Q: The target is the YlxR domain-containing protein from unclassified Candidatus Arthromitus.

Target sequence: MKAKGILIRKCIGCNERKNKNELIRICRTTSNSVEIDLTYKMEGRGAYICNNNLTCLNDSIKFNKISRALKVEIPSEIVTELQKRIDKF

Starting nanobody, numbered sequentially along the chain: DVQLVESGGGVVQPGGSLRLSCVASGYSSDFFLMGWYRQAPGKEREKVAHILVGGYTDYADSAKGRFTISRDESKNTVYLQMNSLRPEDTAAYYCRAFSSSGDAYYWGQGTLVTVSS

Folding the sequences together gives this model.
Amino acid sequence: MKAKGILIRKCIGCNERKNKNELIRICRTTSNSVEIDLTYKMEGRGAYICNNNLTCLNDSIKFNKISRALKVEIPSEIVTELQKRIDKF
Amino acid sequence: DVQLVESGGGVVQPGGSLRLSCVASGYSSDFFLMGWYRQAPGKEREKVAHILVGGYTDYADSAKGRFTISRDESKNTVYLQMNSLRPEDTAAYYCRAFSSSGDAYYWGQGTLVTVSS
């Protein structure tokens, strides 16, 4: 089992600290592309959002939290992919 | 409680157009996602399109290039403009919405679309 502090990140939507396995990482890579990082190890600036809460995604979109955290505009296909991964229906 | 009311269905010839509307009502409505599903007789209900807060859209392959989803967030209304209609588009069309304040999905009762000669 990994050490707790290494696995903990803050969701930008709700500001709660959670295990990485409860979060999706969105990464601005060193080439300035924006990707969903399923490995949690991609090089670049990262932001984390709850992987099971559409309200966190809603807040992040409404208040532009992902773009502010990554300092880059988020492609619409990334927003759509986030919705699909979080939506359990 | 949240209620979704669809309108705009009807009978149209192939190649024709229809515009569906869905009005969401209820207290303190914060609708993250609004969209349309359809169900033809004897078939499973399938997604047609949805639109998120901020205007992000997603379409089923069968709808791309022919249908356009839009929303008026000030009126909690979602629209589906359907062009170049085909007989296989014949179905009951259902509005679906996710309310962040309710943390739940809601369904409308449906509106019928018939495409026939």

A: Every structure and binding effect described here is computed rather than measured.

Q: Binder Tyr56 in CDR2 packs on target Ser76 and Val79, while Ser100 in CDR3 touches target Thr55 and hydrogen-bonds to Asn58. Could mutating tyrosine 56 to lysine and serine 100 to leucine boost binding?

A: No, predicted binding falls sharply, with no reliable pose. Losing the ring, crowding position 100, or both could be responsible.

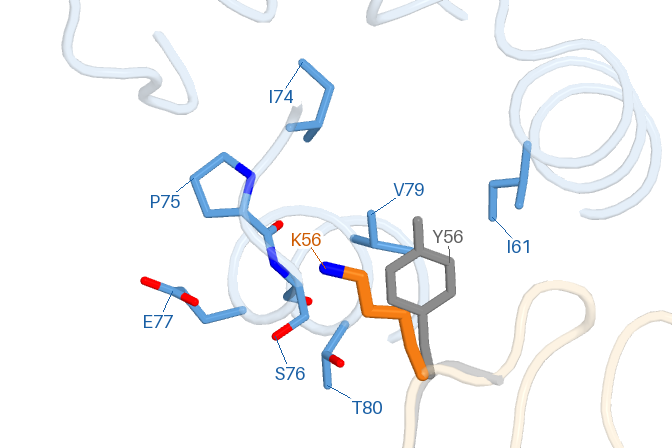
Tyrosine 56 to lysine, overlaid on the earlier pose near target Ser76 and Val79, with the old side chain gray, the new orange and the target blue. Each close-up shows one of several predicted models, with close polar atoms joined by dashes; the text counts only contacts that most of the models share.

Q: Binder Asp30 in CDR1 hydrogen-bonds to target Asn58 and forms a salt bridge with Lys62. In CDR3, Phe98 rests on target Leu54, and Ser100 meets Thr55 and Asn58. With aspartate 30 to tyrosine, phenylalanine 98 to histidine and serine 100 to tyrosine, would the binder be stronger or weaker?

A: Much weaker, in prediction. No dependable complex emerges. Two small polar residues become large rings, which may not fit against this target helix.

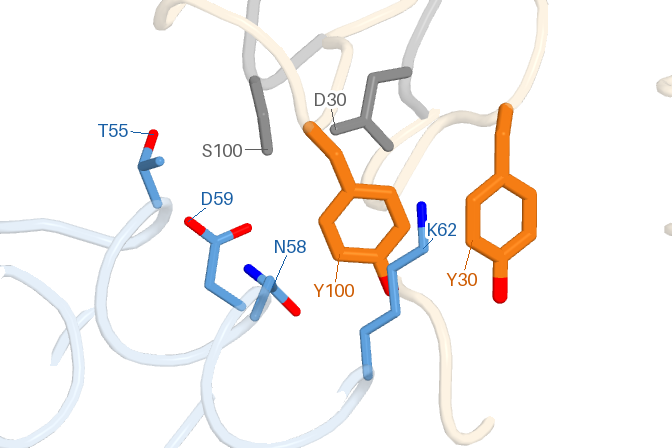
Serine 100 to tyrosine and aspartate 30 to tyrosine, near target Thr55, Asn58 and Lys62.

Q: In CDR2, binder Tyr56 covers target Ser76 and Val79, and Asp58 touches target Thr80 and pairs with Lys84. Should I expect tyrosine 56 to arginine with aspartate 58 to phenylalanine to boost binding?

A: No, expect a steep decline and an uncertain pose. Ring packing and a salt bridge are removed together, so neither can be singled out.

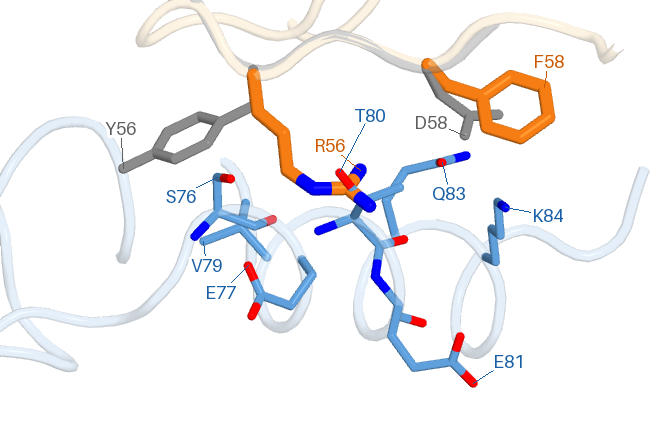
Tyrosine 56 to arginine and aspartate 58 to phenylalanine, overlaid on the earlier pose near target Ser76, Val79, Thr80 and Lys84.

Q: Binder Ser100 contacts target Thr55 and Asn58. Tyr105, also in CDR3, packs on target Leu54 and Asp87, hydrogen-bonding to the latter. Is serine 100 to alanine with tyrosine 105 to histidine worth synthesizing for tighter binding?

A: Yes, likely: predicted binding improves, making this the running best. Ala100 packs on target Asn58 and His105 on target Phe89. Binder Arg96 gains a salt bridge to target Asp87, and framework Trp107 meets Phe89. The smaller ring may give Arg96 access, though neither mutation appears alone.

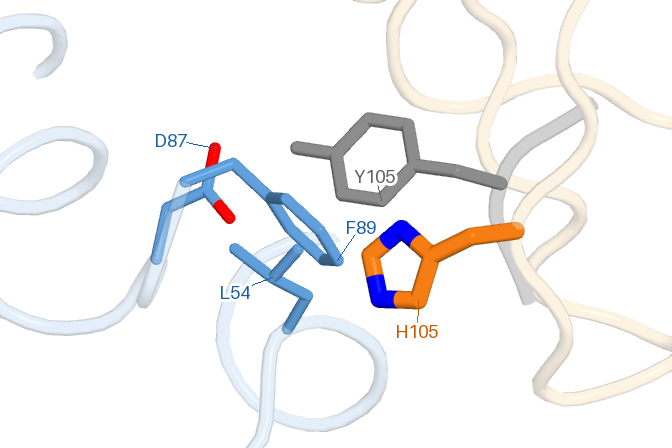
Tyrosine 105 to histidine, near target Leu54, Asp87 and Phe89.

Q: Binder Leu52 in CDR2 packs on target Gln83, Asp58 on Thr80 and its salt-bridge partner Lys84, and Ala100 on target Asn58. Could leucine 52 to isoleucine, aspartate 58 to glutamate and alanine 100 to leucine strengthen binding?

A: No, computed binding drops a great deal, and the placement becomes unreliable. Each mutation keeps its chemical class, suggesting a problem of shape or size.

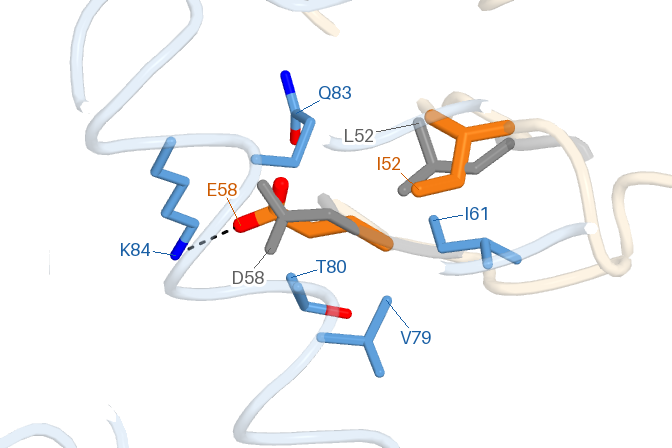
Aspartate 58 to glutamate and leucine 52 to isoleucine, near target Thr80, Gln83 and Lys84.

Q: Binder Leu52 lies against target Gln83. Would leucine 52 to tyrosine alone give a stronger or weaker binder?

A: A far weaker one is predicted, without a convincing pose. The space beside Gln83 probably suits leucine better than a long, rigid ring.

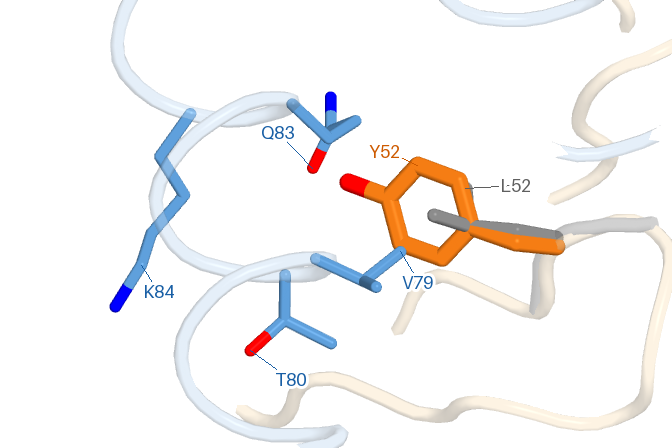
Leucine 52 to tyrosine, overlaid on the earlier pose near target Val79, Thr80 and Gln83.

Q: Binder His50 in CDR2 hydrogen-bonds to target Gln83. Should I expect histidine 50 to threonine to help?

A: Yes, a boost is predicted, and Thr50 joins the running best. It keeps the hydrogen bond, so the contacts do not explain the gain. A smaller side chain may make that bond with less crowding.

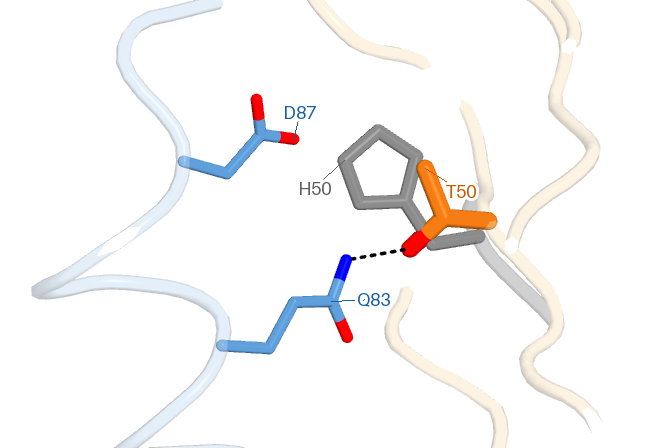
Histidine 50 to threonine, near target Gln83 and Asp87.

Q: Binder Thr50 and Leu52 both meet target Gln83, while Arg96 in CDR3 pairs with target Asp87 and packs on Phe89. Is threonine 50 to tyrosine, leucine 52 to asparagine and arginine 96 to phenylalanine worth making?

A: No, it is expected to bind far worse, and its position is unresolved. The mutations disturb both Gln83 contacts and remove the charge facing Asp87; any of these could matter.

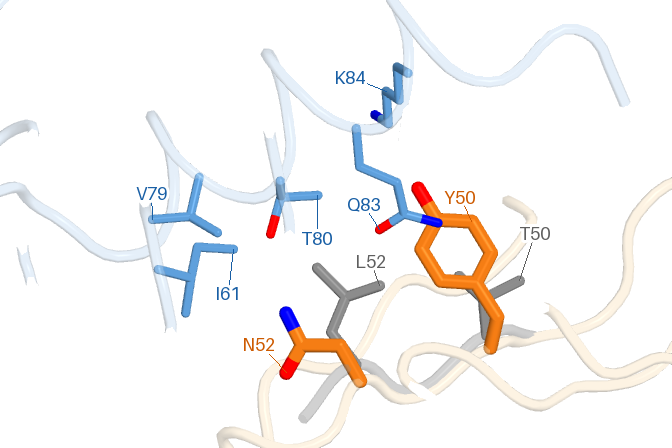
Threonine 50 to tyrosine and leucine 52 to asparagine, overlaid on the earlier pose near target Gln83.

Q: Binder Phe32 in CDR1 packs on target Leu57, Asn58 and Ile61. Could phenylalanine 32 to leucine boost binding?

A: No, a large loss is predicted. Leu32 touches target Leu54 and Asn58 but misses Leu57 and Ile61, although binder Val53 now packs on Ile61. This greasy patch seems to need the ring's breadth.

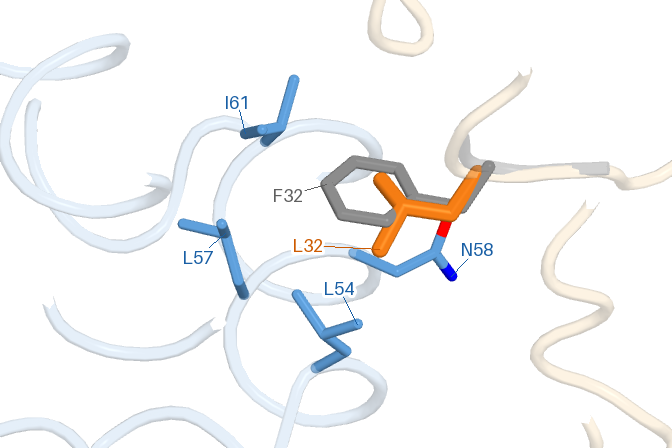
Phenylalanine 32 to leucine, near target Leu54, Leu57, Asn58 and Ile61.

Q: Binder Val53 in CDR2 grazes target Asn58 and Ile61, Asp58 packs on Thr80 and pairs with Lys84, and Asp103 in CDR3 brushes Thr55. With valine 53 to isoleucine, aspartate 58 to asparagine and aspartate 103 to asparagine, is the binder stronger or weaker?

A: Stronger, by prediction, and all three enter the running best. Ile53 packs on target Ile61 and Lys62. Binder Asn58 loses the salt bridge but still contacts Thr80 and Lys84, while Asn103 only skims target Asn53 and Thr55. Fuller packing at 53 may help, but its share is not isolated.

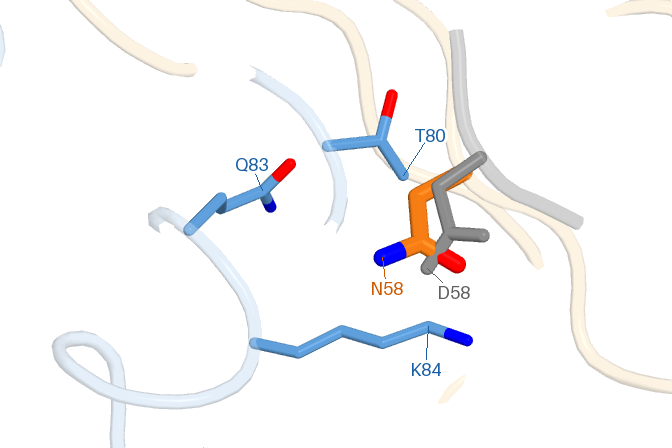
Aspartate 58 to asparagine, near target Thr80, Gln83 and Lys84.

Q: Binder Phe32 now covers target Leu54, Leu57, Asn58 and Ile61, and Ile53 contacts Ile61 and Lys62. Should I expect a boost from phenylalanine 32 to aspartate with isoleucine 53 to arginine?

A: No, expect a severe decline, with no settled pose. Charges probably sit poorly on this nonpolar surface, and arginine may repel Lys62.

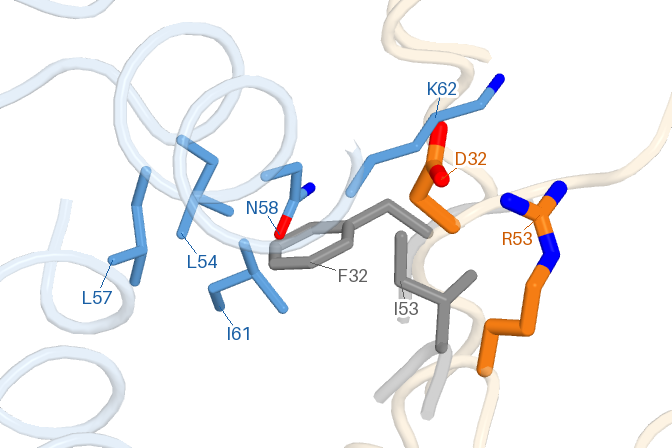
Phenylalanine 32 to aspartate and isoleucine 53 to arginine, near target Leu57, Ile61 and Lys62.

Q: Binder Asn58 rests on target Thr80 and Lys84, and Arg96 engages Asp87 and Phe89. Is asparagine 58 to glutamine with arginine 96 to methionine worth synthesizing?

A: No, predicted binding is much poorer. Gln58 hydrogen-bonds to target Gln83 and the Thr80 backbone, binder Tyr37 to the Phe89 backbone, and His105 to Asp87. But Met96 finds no lasting contact, Ile53 leaves Ile61 and Lys62, and Ala100 loses a backbone hydrogen bond to target Thr55. The new bonds apparently cannot cover those losses.

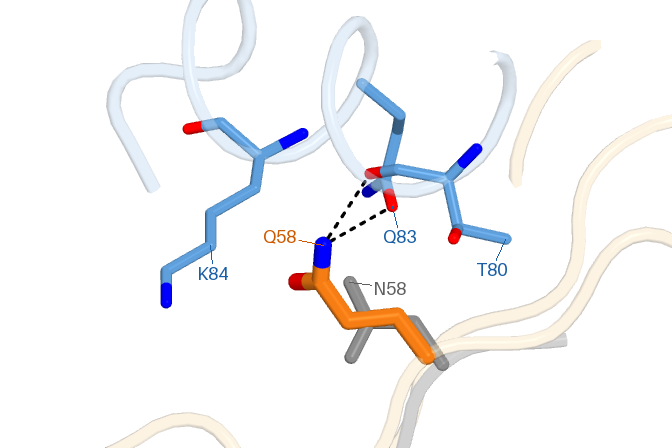
Asparagine 58 to glutamine, near target Thr80, Gln83 and Lys84.

Q: Binder Leu52 still packs on target Gln83. Could leucine 52 to tyrosine boost binding now that Thr50 and Ile53 are nearby?

A: No, predicted binding again plunges, leaving no trustworthy pose. The changed neighbors apparently do not accommodate the ring.

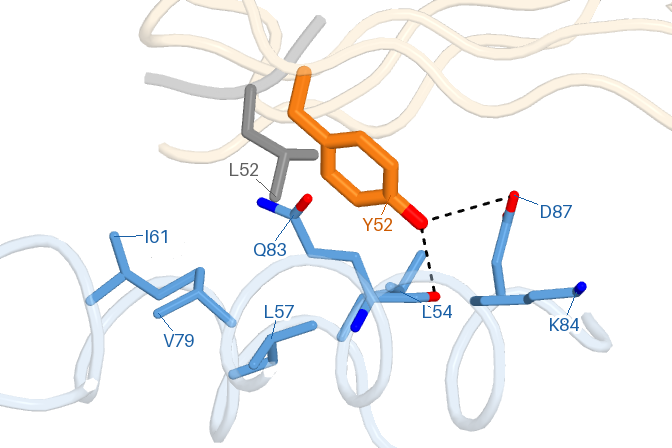
Leucine 52 to tyrosine, near target Leu57, Val79 and Gln83.

Q: Binder Leu52 touches target Gln83, Arg96 holds Asp87 and Phe89, and Phe98 meets Leu54. Would leucine 52 to tyrosine, arginine 96 to tyrosine and phenylalanine 98 to threonine be stronger or weaker?

A: Far weaker, as modelled, with no clear placement. Tyr52 is very costly alone, so this says little about the other two.

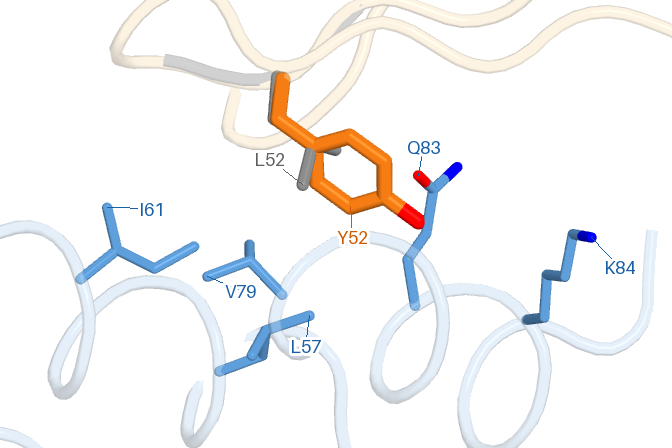
Leucine 52 to tyrosine, overlaid on the earlier pose near target Ile61, Val79 and Gln83.

Q: Binder Arg96 forms a salt bridge with target Asp87 and leans on Phe89. Should I expect arginine 96 to glycine to improve binding?

A: No, expect a large drop and no credible pose. Glycine offers neither charge nor packing and may loosen the loop, so the arginine appears to be an anchor.

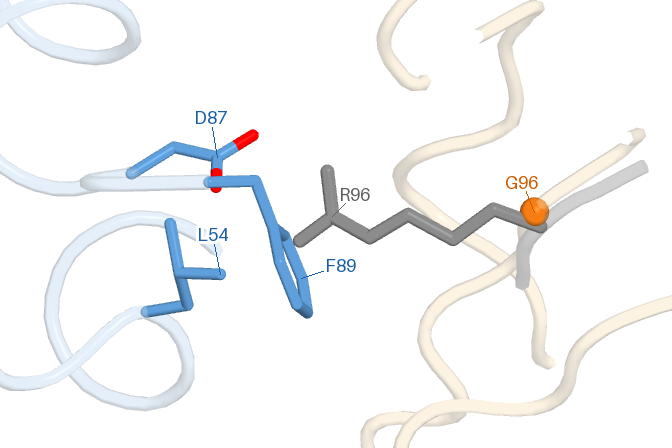
Arginine 96 to glycine, near target Asp87 and Phe89.

Q: Binder Leu52 packs on target Gln83 and Phe98 on Leu54, while Asn103 skims Asn53 and Thr55. Is leucine 52 to phenylalanine, phenylalanine 98 to aspartate and asparagine 103 to leucine worth making?

A: No, it is predicted to bind much worse, and the complex is poorly defined. A ring at 52 and a charge against Leu54 are both plausible causes.

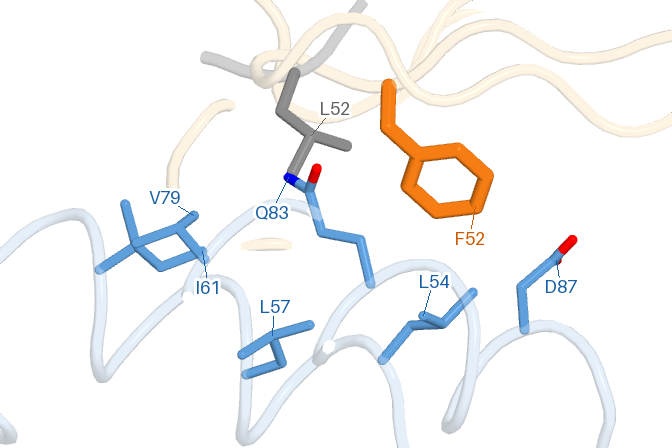
Leucine 52 to phenylalanine, near target Leu57, Val79 and Gln83.

Q: Binder Tyr56 lies on target Ser76 and Val79. Could tyrosine 56 to proline boost binding?

A: No, predicted binding falls, though less drastically than in the earlier losses. Pro56 only grazes target Ser76, Val79 and Thr80. Binder Phe32 also loses Leu54, and Ile53 loses Ile61 and Lys62, suggesting that the tyrosine helps seat the wider interface.

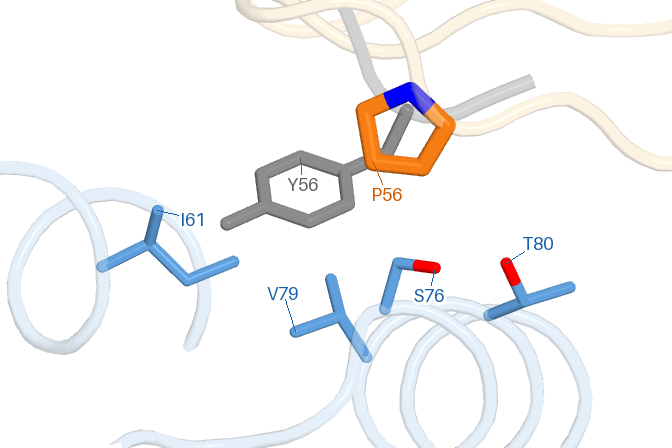
Tyrosine 56 to proline, near target Ser76, Val79 and Thr80.

Q: Binder Leu52 sits against target Gln83. Would leucine 52 to arginine make it stronger or weaker?

A: Much weaker is the prediction, with no dependable pose. Like tyrosine, arginine is larger and more polar than leucine, and probably fits this spot poorly.

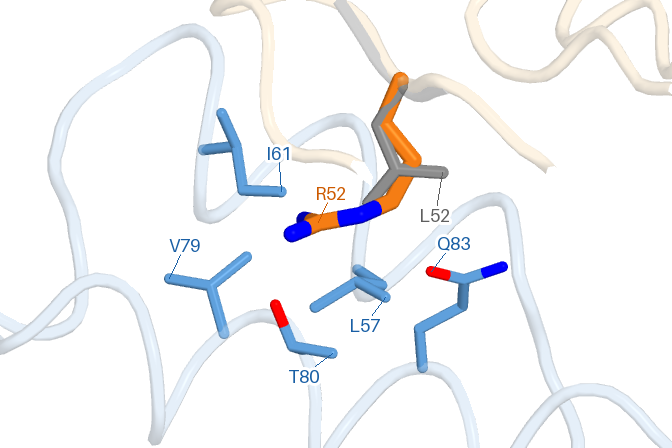
Leucine 52 to arginine, overlaid on the earlier pose near target Val79, Thr80 and Gln83.

Q: Which design is best overall?

A: The one carrying Thr50, Ile53, Asn58, Ala100, Asn103 and His105. It is predicted to bind far better than the start, with a confidently modelled interface.

Its sequence: DVQLVESGGGVVQPGGSLRLSCVASGYSSDFFLMGWYRQAPGKEREKVATILIGGYTNYADSAKGRFTISRDESKNTVYLQMNSLRPEDTAAYYCRAFSASGNAHYWGQGTLVTVSS

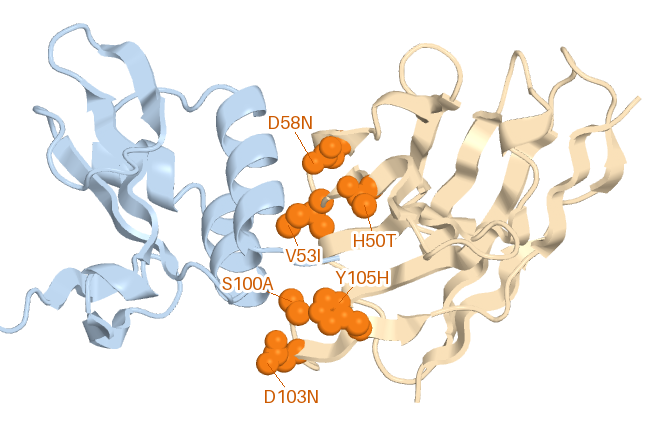
The final complex, with the target pale blue, the binder pale orange and the mutated side chains as orange spheres.

Q: What does this target want from a binder?

A: The predictions favor an aromatic ring at binder position 32 over target Leu54, Leu57 and Ile61, and another at 56 over Ser76 and Val79. Beside target Gln83, they favor leucine at 52 and a small hydrogen-bonding threonine at 50. Binder Arg96 supplies the positive charge for target Asp87 and joins Tyr37, His105 and Trp107 around Phe89.

With less certainty, since these changed only in combinations, they favor isoleucine at 53, phenylalanine at 98, alanine at 100 and asparagine at 58, where a salt bridge seems dispensable.

They argue against enlarging 52, removing the rings at 32 or 56, or giving up Arg96, and more tentatively against bulk at 100 or charges on the nonpolar patch.